# Side-chain replacements in a minibinder against a bacterial tetratricopeptide repeat protein

The surface covered by the binder on this bacterial tetratricopeptide repeat protein was mostly helical. It comprised a patch with two tyrosines, a charged region, and a hydrophobic patch beside a short loop. The 71-residue minibinder lay against it with two helices and their connecting loop.

Target sequence: MSLKKIPDYNLKQKILYVDHSTAETLQNYGDLFYAEGNYSDALDFYQKAKFTEGLQKIKNIALETGDTMLFQRVAKALSWEPASADWENLARTALNLKKYLFARHALEKTRNEELLNSLKQIMQAEEHEKIS

Starting binder sequence: MSPEEQHNKSKSLYEEAVKLQSPNVFKIYDAYMEVKEQFKKIFATNDPKLKKKLSKKVDKLIKKMKKLLAQ

Predicted starting complex, target first:
């Protein structure tokens, strides 16, 4: 395996959508983006490579950062239906990071009325503070 | 605007929506994902007429994202 540079946008698109890239090549580029912290691009490469281990790593990143949209993308790429507990954990992390709209989105998947009501109170209190 | 500039703009608009917790963040995300899908099609075709048509669609999506963020 040769060391590769992060491809620029045009080369990235060519590797993903034009070339008949091998799974190993796609995985190696995904690893470069992952190491840079570009998990969105890493996901695109890992998904095309069908590299489940890499997708699992991105799932963990989404859970740790409360990133509901990244979590949805990676769950779909894994053909995985997250359990209510997974959505609740994501929502609690998002709430702790003050990502209130993401927390609400995740809680709506769980139908956890208690947490959803608590979030609404937090969001309303923050709106009142902004006005005053 | 080049495809790279369009991509960077759409990504920037989404990232700003997340940072500001825009009430439209999910609509902005959907538009950003649509931009990514259009670029997949743009790079997969050799038809310059189709590339231009899809690039115009990307411009409209970016305009939509800007309006949503400003709300």
């Amino acid at each position: 395996m040769s060391l590769k540079k992060i491809p620029d946008y045009n080369l990235k698109q060519k590797i993903l959508y034009v070339d008949h890239s091998t799974a190993e090549t796609l995985q190696n580029y995904g690893d470069l983006f992952y190491a840079e912290g570009n998990y969105s691009d890493a996901l695109d490469f890992y998904q095309k490579a069908k590299f489940t281990e890499g997708l699992q790593k991105i799932k963990n990143i989404a859970l740790e950062t409360g990133d509901t949209m990244l979590f949805q993308r990676v769950a779909k790429a894994l053909s995985w239906e997250p359990a209510s507990a997974d959505w609740e954990n994501l929502a609690r992390t998002a709430l702790n990071l003050k990502k209130y709209l993401f927390a609400r989105h995740a809680l709506e998947k769980t139908r956890n009325e208690e947490l959803l009501n608590s979030l609404k109170q937090i969001m309303q209190a923050e709106e009142h503070e902004k006005i005053s | 605007m080049s495809p790279e500039e369009q991509h960077n703009k759409s990504k920037s608009l989404y990232e700003e929506a997340v940072k500001l917790q825009s009430p439209n963040v999910f609509k902005i995300y959907d538009a950003y994902m649509e931009v990514k899908e259009q670029f997949k099609k743009i790079f997969a075709t050799n038809d310059p007429k189709l590339k231009k048509k899809l690039s115009k669609k990307v411009d409209k999506l970016i305009k939509k994202m800007k309006k949503l963020l400003a709300q």

All structures and effects on binding were computed rather than measured. Each mutant was made from and compared with the template, the best design up to that point. Residues belong to the binder unless assigned to the target.

## The tyrosine patch and the binder loop

His7→Ile in helix 1 and Phe39→Tyr in helix 2 made predicted binding much weaker. Both original rings had rested against target Tyr9. The mutant could not be placed reliably on the target, leaving the role of each replacement unclear.

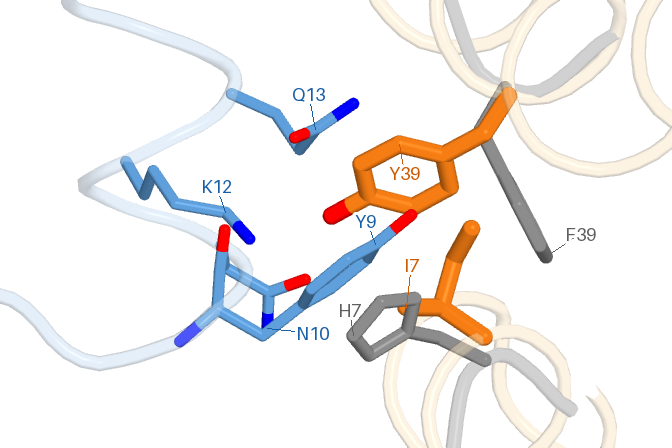
His7→Ile and Phe39→Tyr overlaid on the template pose, with old side chains gray, new ones orange, and target Tyr9, Asn10, Lys12 and Gln13 blue. Only one of the repeated predictions is pictured each time, with dashes for its possible hydrogen bonds; the description keeps to bonds found in a majority of the models.

Gln21→Val in the loop, with Tyr29→Ile in helix 2, greatly reduced predicted binding. Gln21 had hydrogen-bonded to the backbone of target Lys98 and Tyr100, which a valine side chain cannot do, and Tyr29 had lain against target Met69 and Arg73. No dependable model of the complex emerged.

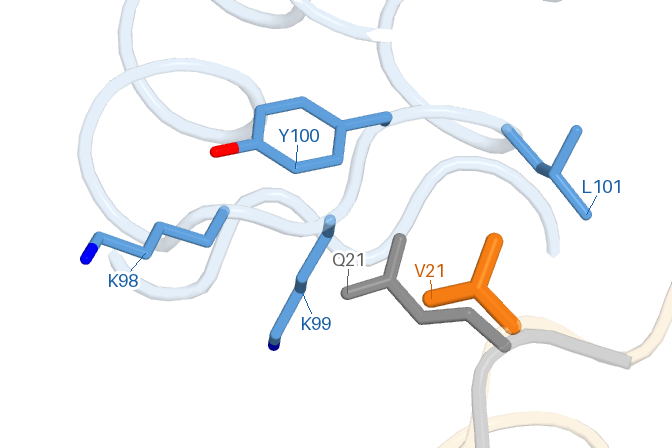
Gln21→Val overlaid on the template pose beside target Lys98 to Leu101.

## The hydrophobic patch and its margins

With Val18→Ala in helix 1 and Tyr29→Trp, predicted binding was much stronger. Both positions kept their partners, target Phe102 for residue 18 and target Met69 and Arg73 for residue 29. Gln21, however, gained packing against target Leu101 and hydrogen bonds to the backbone of target Leu101 and Phe102. The smaller alanine may have let the loop settle closer, although neither replacement was tested alone. This mutant became the template.

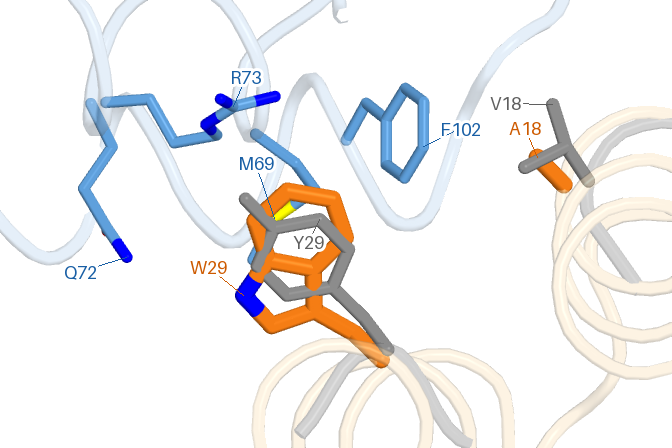
Val18→Ala and Tyr29→Trp with target Met69, Gln72, Arg73 and Phe102.

Gln21→Leu with Phe26→Ile in helix 2 sharply reduced predicted binding, and no reliable pose was found. Leucine lacked the amide through which Gln21 had bonded to the target backbone. Phe26 had contacted target Met69, Leu101, Phe102 and His105.

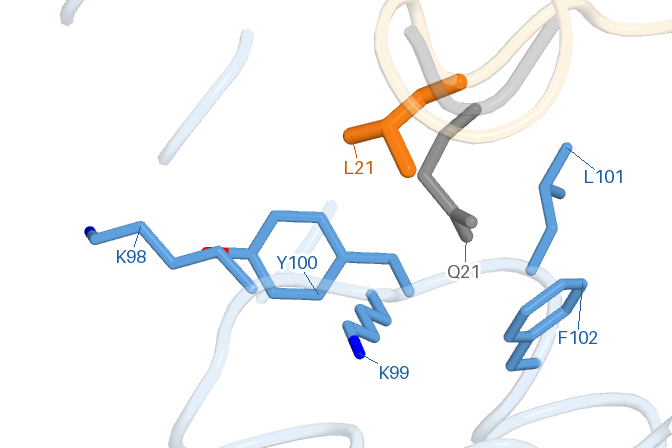
Gln21→Leu overlaid on the template pose near target Lys98 to Phe102.

Lys11→Arg in helix 1 and Val25→Met in helix 2 gave much weaker predicted binding. Lys11 had only grazed target Asn38, whereas arginine formed a salt bridge with target Asp41 but approached the positive target Lys12. Methionine kept valine's contacts with target Leu101 and Phe102. Its length may have displaced its neighbors, since Ala18 left target Phe102 and Gln21 lost its bonds to target Tyr100 and Phe102.

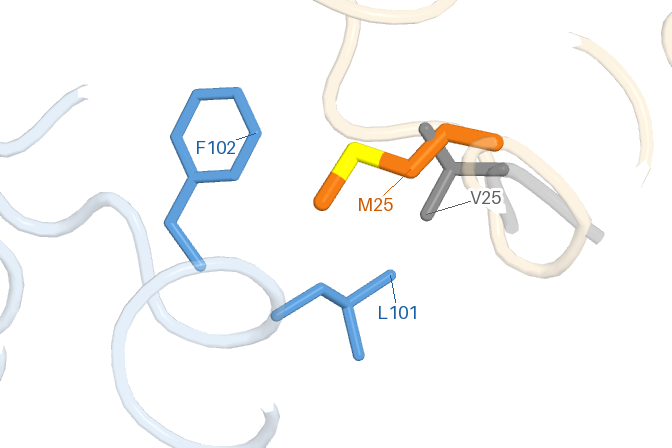
Val25→Met with target Leu101 and Phe102.

After Val25→Asn and Phe26→Tyr, predicted binding was greatly reduced. The original side chains had together covered target Met69, Leu101, Phe102 and His105. Burying polar groups there was probably costly, but the mutant's placement was too uncertain to show this.

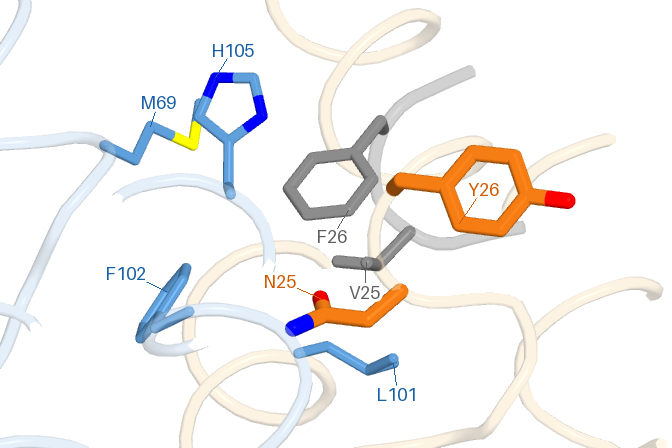
Val25→Asn and Phe26→Tyr with target Met69, Leu101, Phe102 and His105.

Trp29→Tyr and Ala44→Gln, both in helix 2, improved predicted binding. The restored tyrosine kept contact with target Met69 but not target Arg73. Alanine had had no consistent partner, whereas Gln44 lay against target Tyr17 and hydrogen-bonded to its backbone, and Gln21 added packing on target Phe102. The reach of Gln44 plausibly helped, though its effect was not isolated. Both replacements were carried forward.

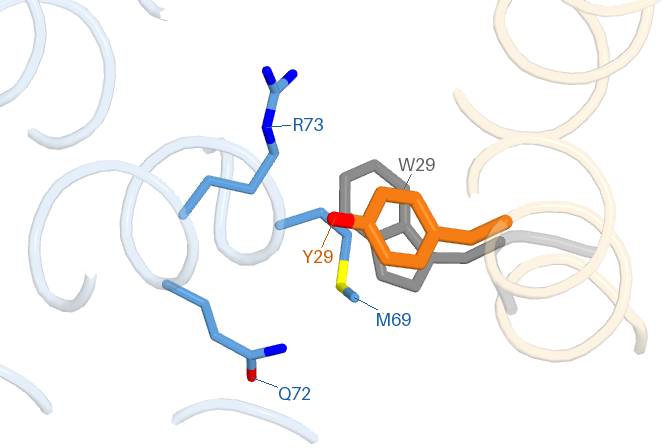
Trp29→Tyr with target Met69, Gln72 and Arg73.

The helix 1 replacements Glu4→Gly and Ala18→Lys made predicted binding far weaker. Glycine gave up most of glutamate's contact with target Tyr9 and may have loosened the helix. Lys18 still touched target Phe102 and gained a salt bridge with target Asp67, but Gln21 no longer packed against target Phe102, which suggested crowding.

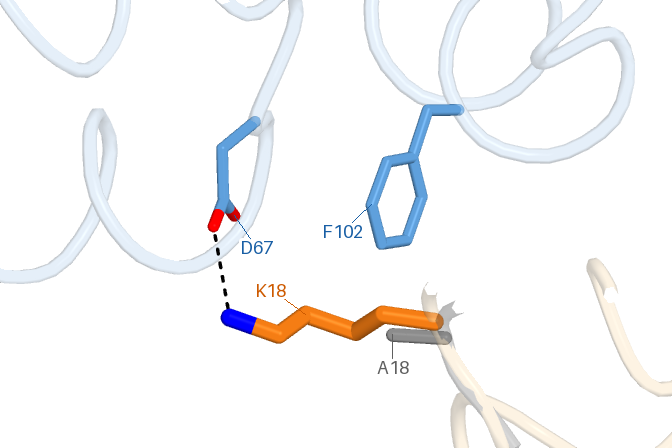
Ala18→Lys with target Asp67 and Phe102.

## The backbone near target Tyr100 and the surface around target Met69

Combining Gln21→Val with Tyr29→Arg greatly reduced predicted binding and left the pose undetermined. Valine could not reproduce glutamine's bonds to the backbone of target Tyr100, Leu101 and Phe102. Arginine replaced the ring on target Met69 and may have been repelled by target Arg73.

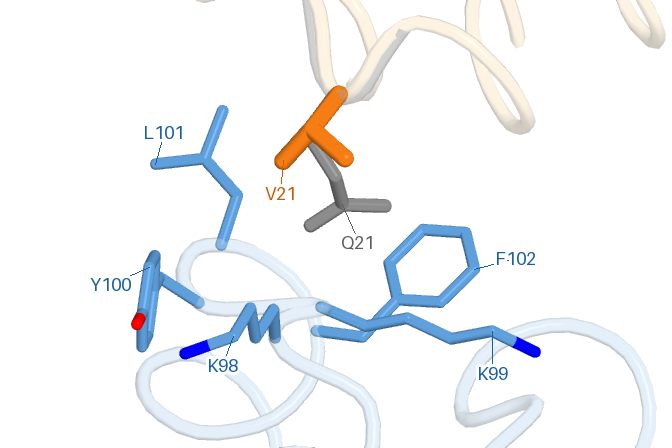
Gln21→Val overlaid on the template pose alongside target Lys98 to Phe102.

For Tyr14→Arg in helix 1 with Gln21→Glu, predicted binding was much weaker. Residue 14 exchanged glancing contacts with target Asp67, Met69 and Phe102 for one with target Ser40. Glu21 only brushed the target and made none of the former backbone bonds. Glutamate resembles glutamine in shape but is charged and lacks its hydrogen-bond donor, so shape alone appeared insufficient.

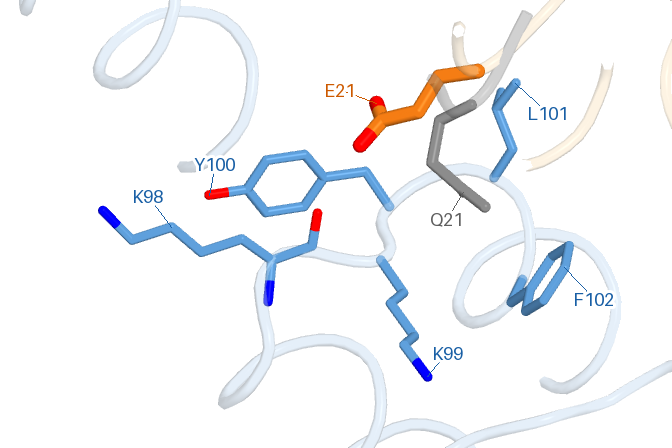
Gln21→Glu with target Lys98 to Phe102.

Ser10→Ala in helix 1 and Tyr29→Asp reduced predicted binding by a wide margin. Residue 10 had no stable contact in either form. Asp29 still met target Met69, but Ala18 lost target Phe102, and Val25 and Phe26 lost target Leu101. A short, charged group in place of the ring may have shifted the binder across the patch.

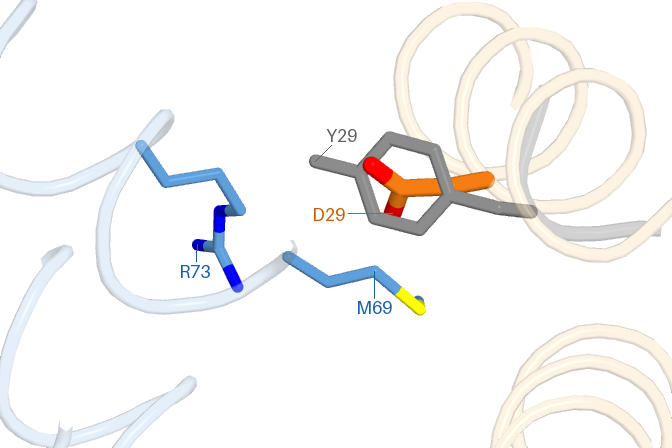
Tyr29→Asp with target Met69 and Arg73.

## The helices facing target Tyr9 and Tyr17

Phe26→Ile with Phe39→His gave stronger predicted binding. Ile26 retained target Met69 and His105 while giving up target Leu101 and Phe102. His39 kept a ring against target Tyr9 and added a hydrogen bond to it, which phenylalanine could not offer. Pro3 also reached target Tyr9, and Tyr29 regained target Arg73. This mutant became the template. Its tolerance of Ile26 suggested that Gln21→Leu had driven the loss in their earlier pairing.

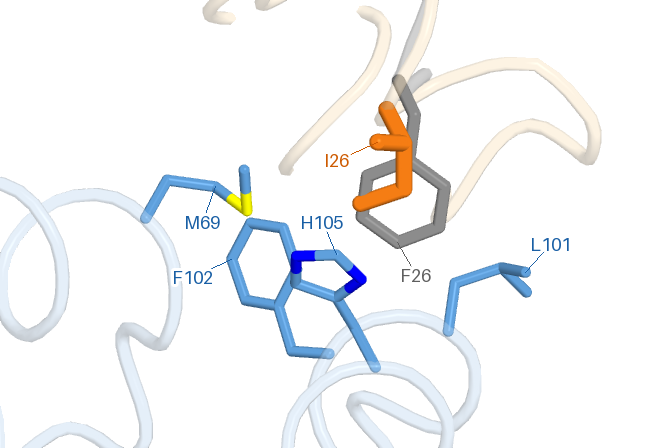
Phe26→Ile with target Met69, Leu101, Phe102 and His105.

Lys40→Thr and Phe43→Val in helix 2 left predicted binding essentially unchanged. Threonine, like lysine, rested on target Tyr17. Residue 43 kept target Gln13 and traded target Tyr9 and Asn10 for target Tyr17 and Val18, apparently an even exchange. The template was retained.

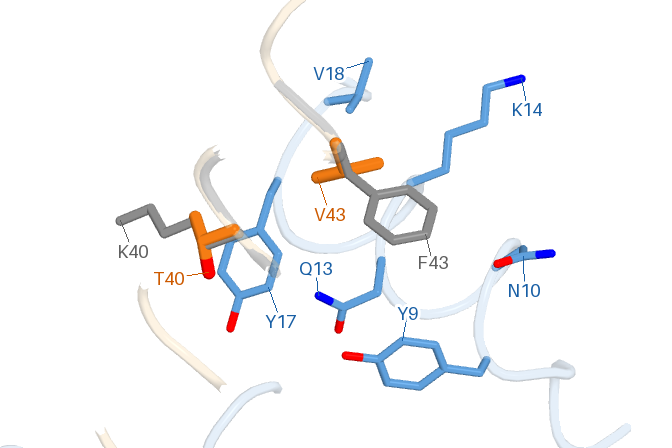
Lys40→Thr and Phe43→Val with target Tyr9, Asn10, Gln13, Tyr17 and Val18.

With Glu4→Leu and Tyr29→Val, predicted binding was far weaker. The direct contacts did not explain this, as residue 4 still met target Tyr9 and residue 29 still met target Met69 and Arg73. Elsewhere, Pro3 lost target Tyr9, Ala18 lost target Phe102, and Lys36 approached the like charge of target Lys12.

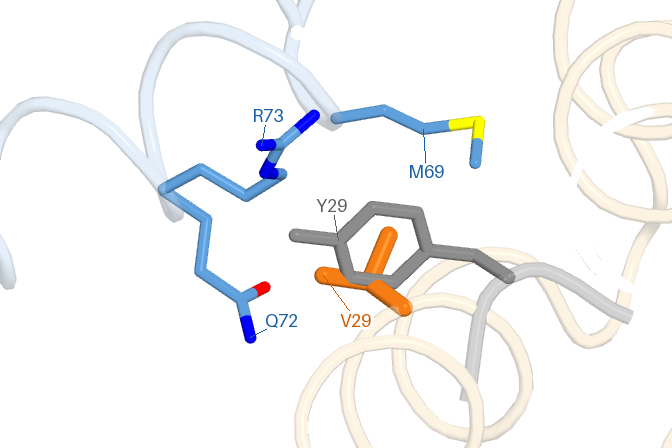
Tyr29→Val with target Met69, Gln72 and Arg73.

Pro3→Tyr in helix 1 and His39→Leu made no appreciable difference to predicted binding. Both new side chains only skimmed target Tyr9, and the hydrogen bonds from residue 39 to target Tyr9 and from Gln44 to target Tyr17 disappeared. Neither bond therefore seemed essential. The replacements were not kept.

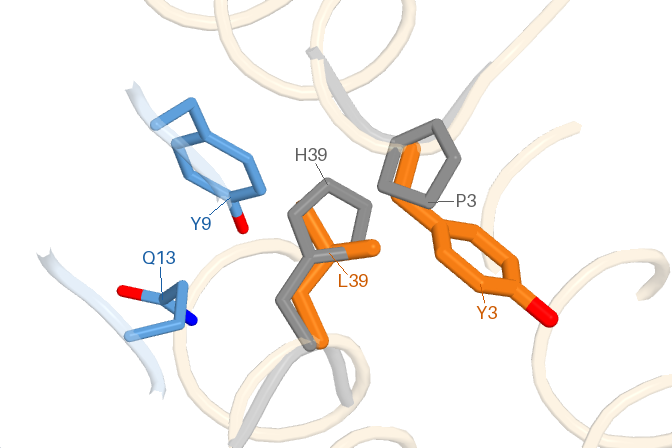
Pro3→Tyr and His39→Leu with target Tyr9 and Gln13.

## Target Leu101 and the charged region

Gln21→Val with Val25→Phe greatly reduced predicted binding. Val21 touched target Leu101 without glutamine's backbone bonds. Phe25 kept target Leu101 and Phe102 and added target Met69, yet Ala18 lost target Phe102 and Tyr29 lost target Arg73. Extra hydrophobic bulk apparently did not compensate for the polar anchor.

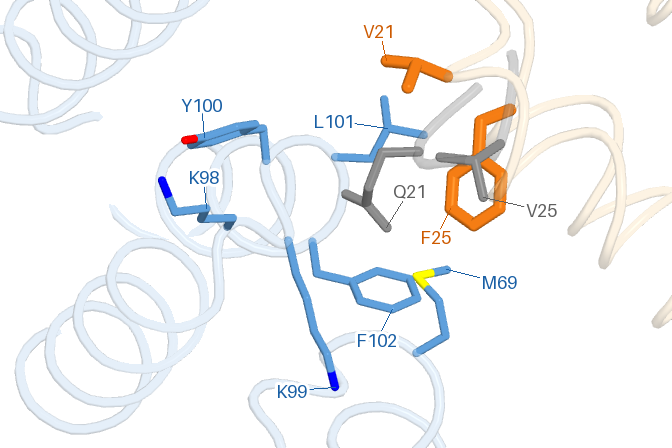
Gln21→Val and Val25→Phe with target Met69 and Lys98 to Phe102.

After Tyr29→Phe and Lys36→Arg in helix 2, predicted binding was about the same. Phe29 kept target Met69 and Arg73, suggesting that the hydroxyl was dispensable. Arg36, like lysine, formed a salt bridge with target Asp44 while lying near the positive target Arg73. The template stayed as it was.

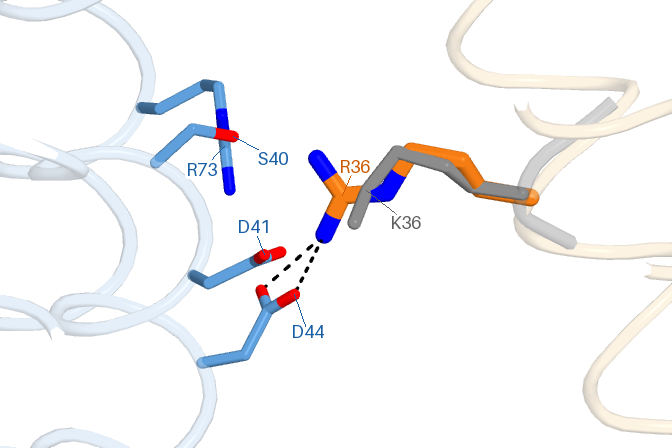
Lys36→Arg with target Ser40, Asp41, Asp44 and Arg73.

## The complete interface

The best design carried Val18→Ala, Phe26→Ile, Phe39→His and Ala44→Gln. Its interface was modelled with confidence, and its predicted binding was much stronger than that of the starting design.

Final binder sequence: MSPEEQHNKSKSLYEEAAKLQSPNVIKIYDAYMEVKEQHKKIFQTNDPKLKKKLSKKVDKLIKKMKKLLAQ

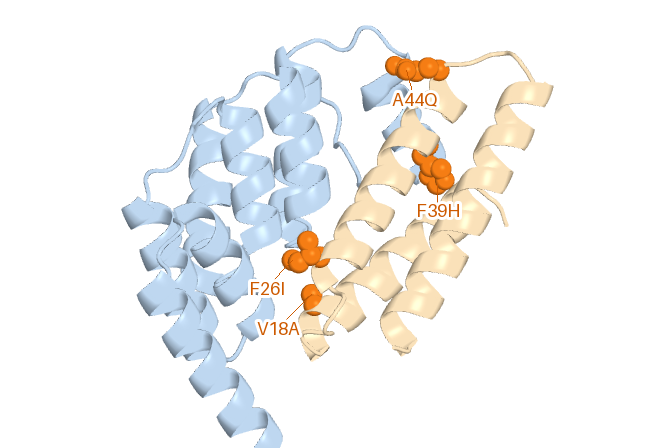
The final complex, with the target pale blue, the binder pale orange, and side chains that differ from the start as orange spheres.

Because replacements came in pairs, preferences at single positions remained inferences. The predictions most consistently favored glutamine at position 21, with its neutral amide bonded to the backbone of target Tyr100, Leu101 and Phe102. Around it they favored compact nonpolar residues on the hydrophobic patch, namely Ala18, Val25 and Ile26, although phenylalanine also served at 26. Position 29 was best filled by an aromatic ring against target Met69 and Arg73, and either lysine or arginine suited position 36 opposite target Asp44.

At target Tyr9 and Tyr17, the favored design used Glu4, His7, His39 and Gln44, while positions 3, 39, 40 and 43 tolerated some variation. The predictions argued against replacing Gln21, putting larger or polar side chains at 18 or 25, or removing the ring at 29, even where the mutant gained a salt bridge or additional packing.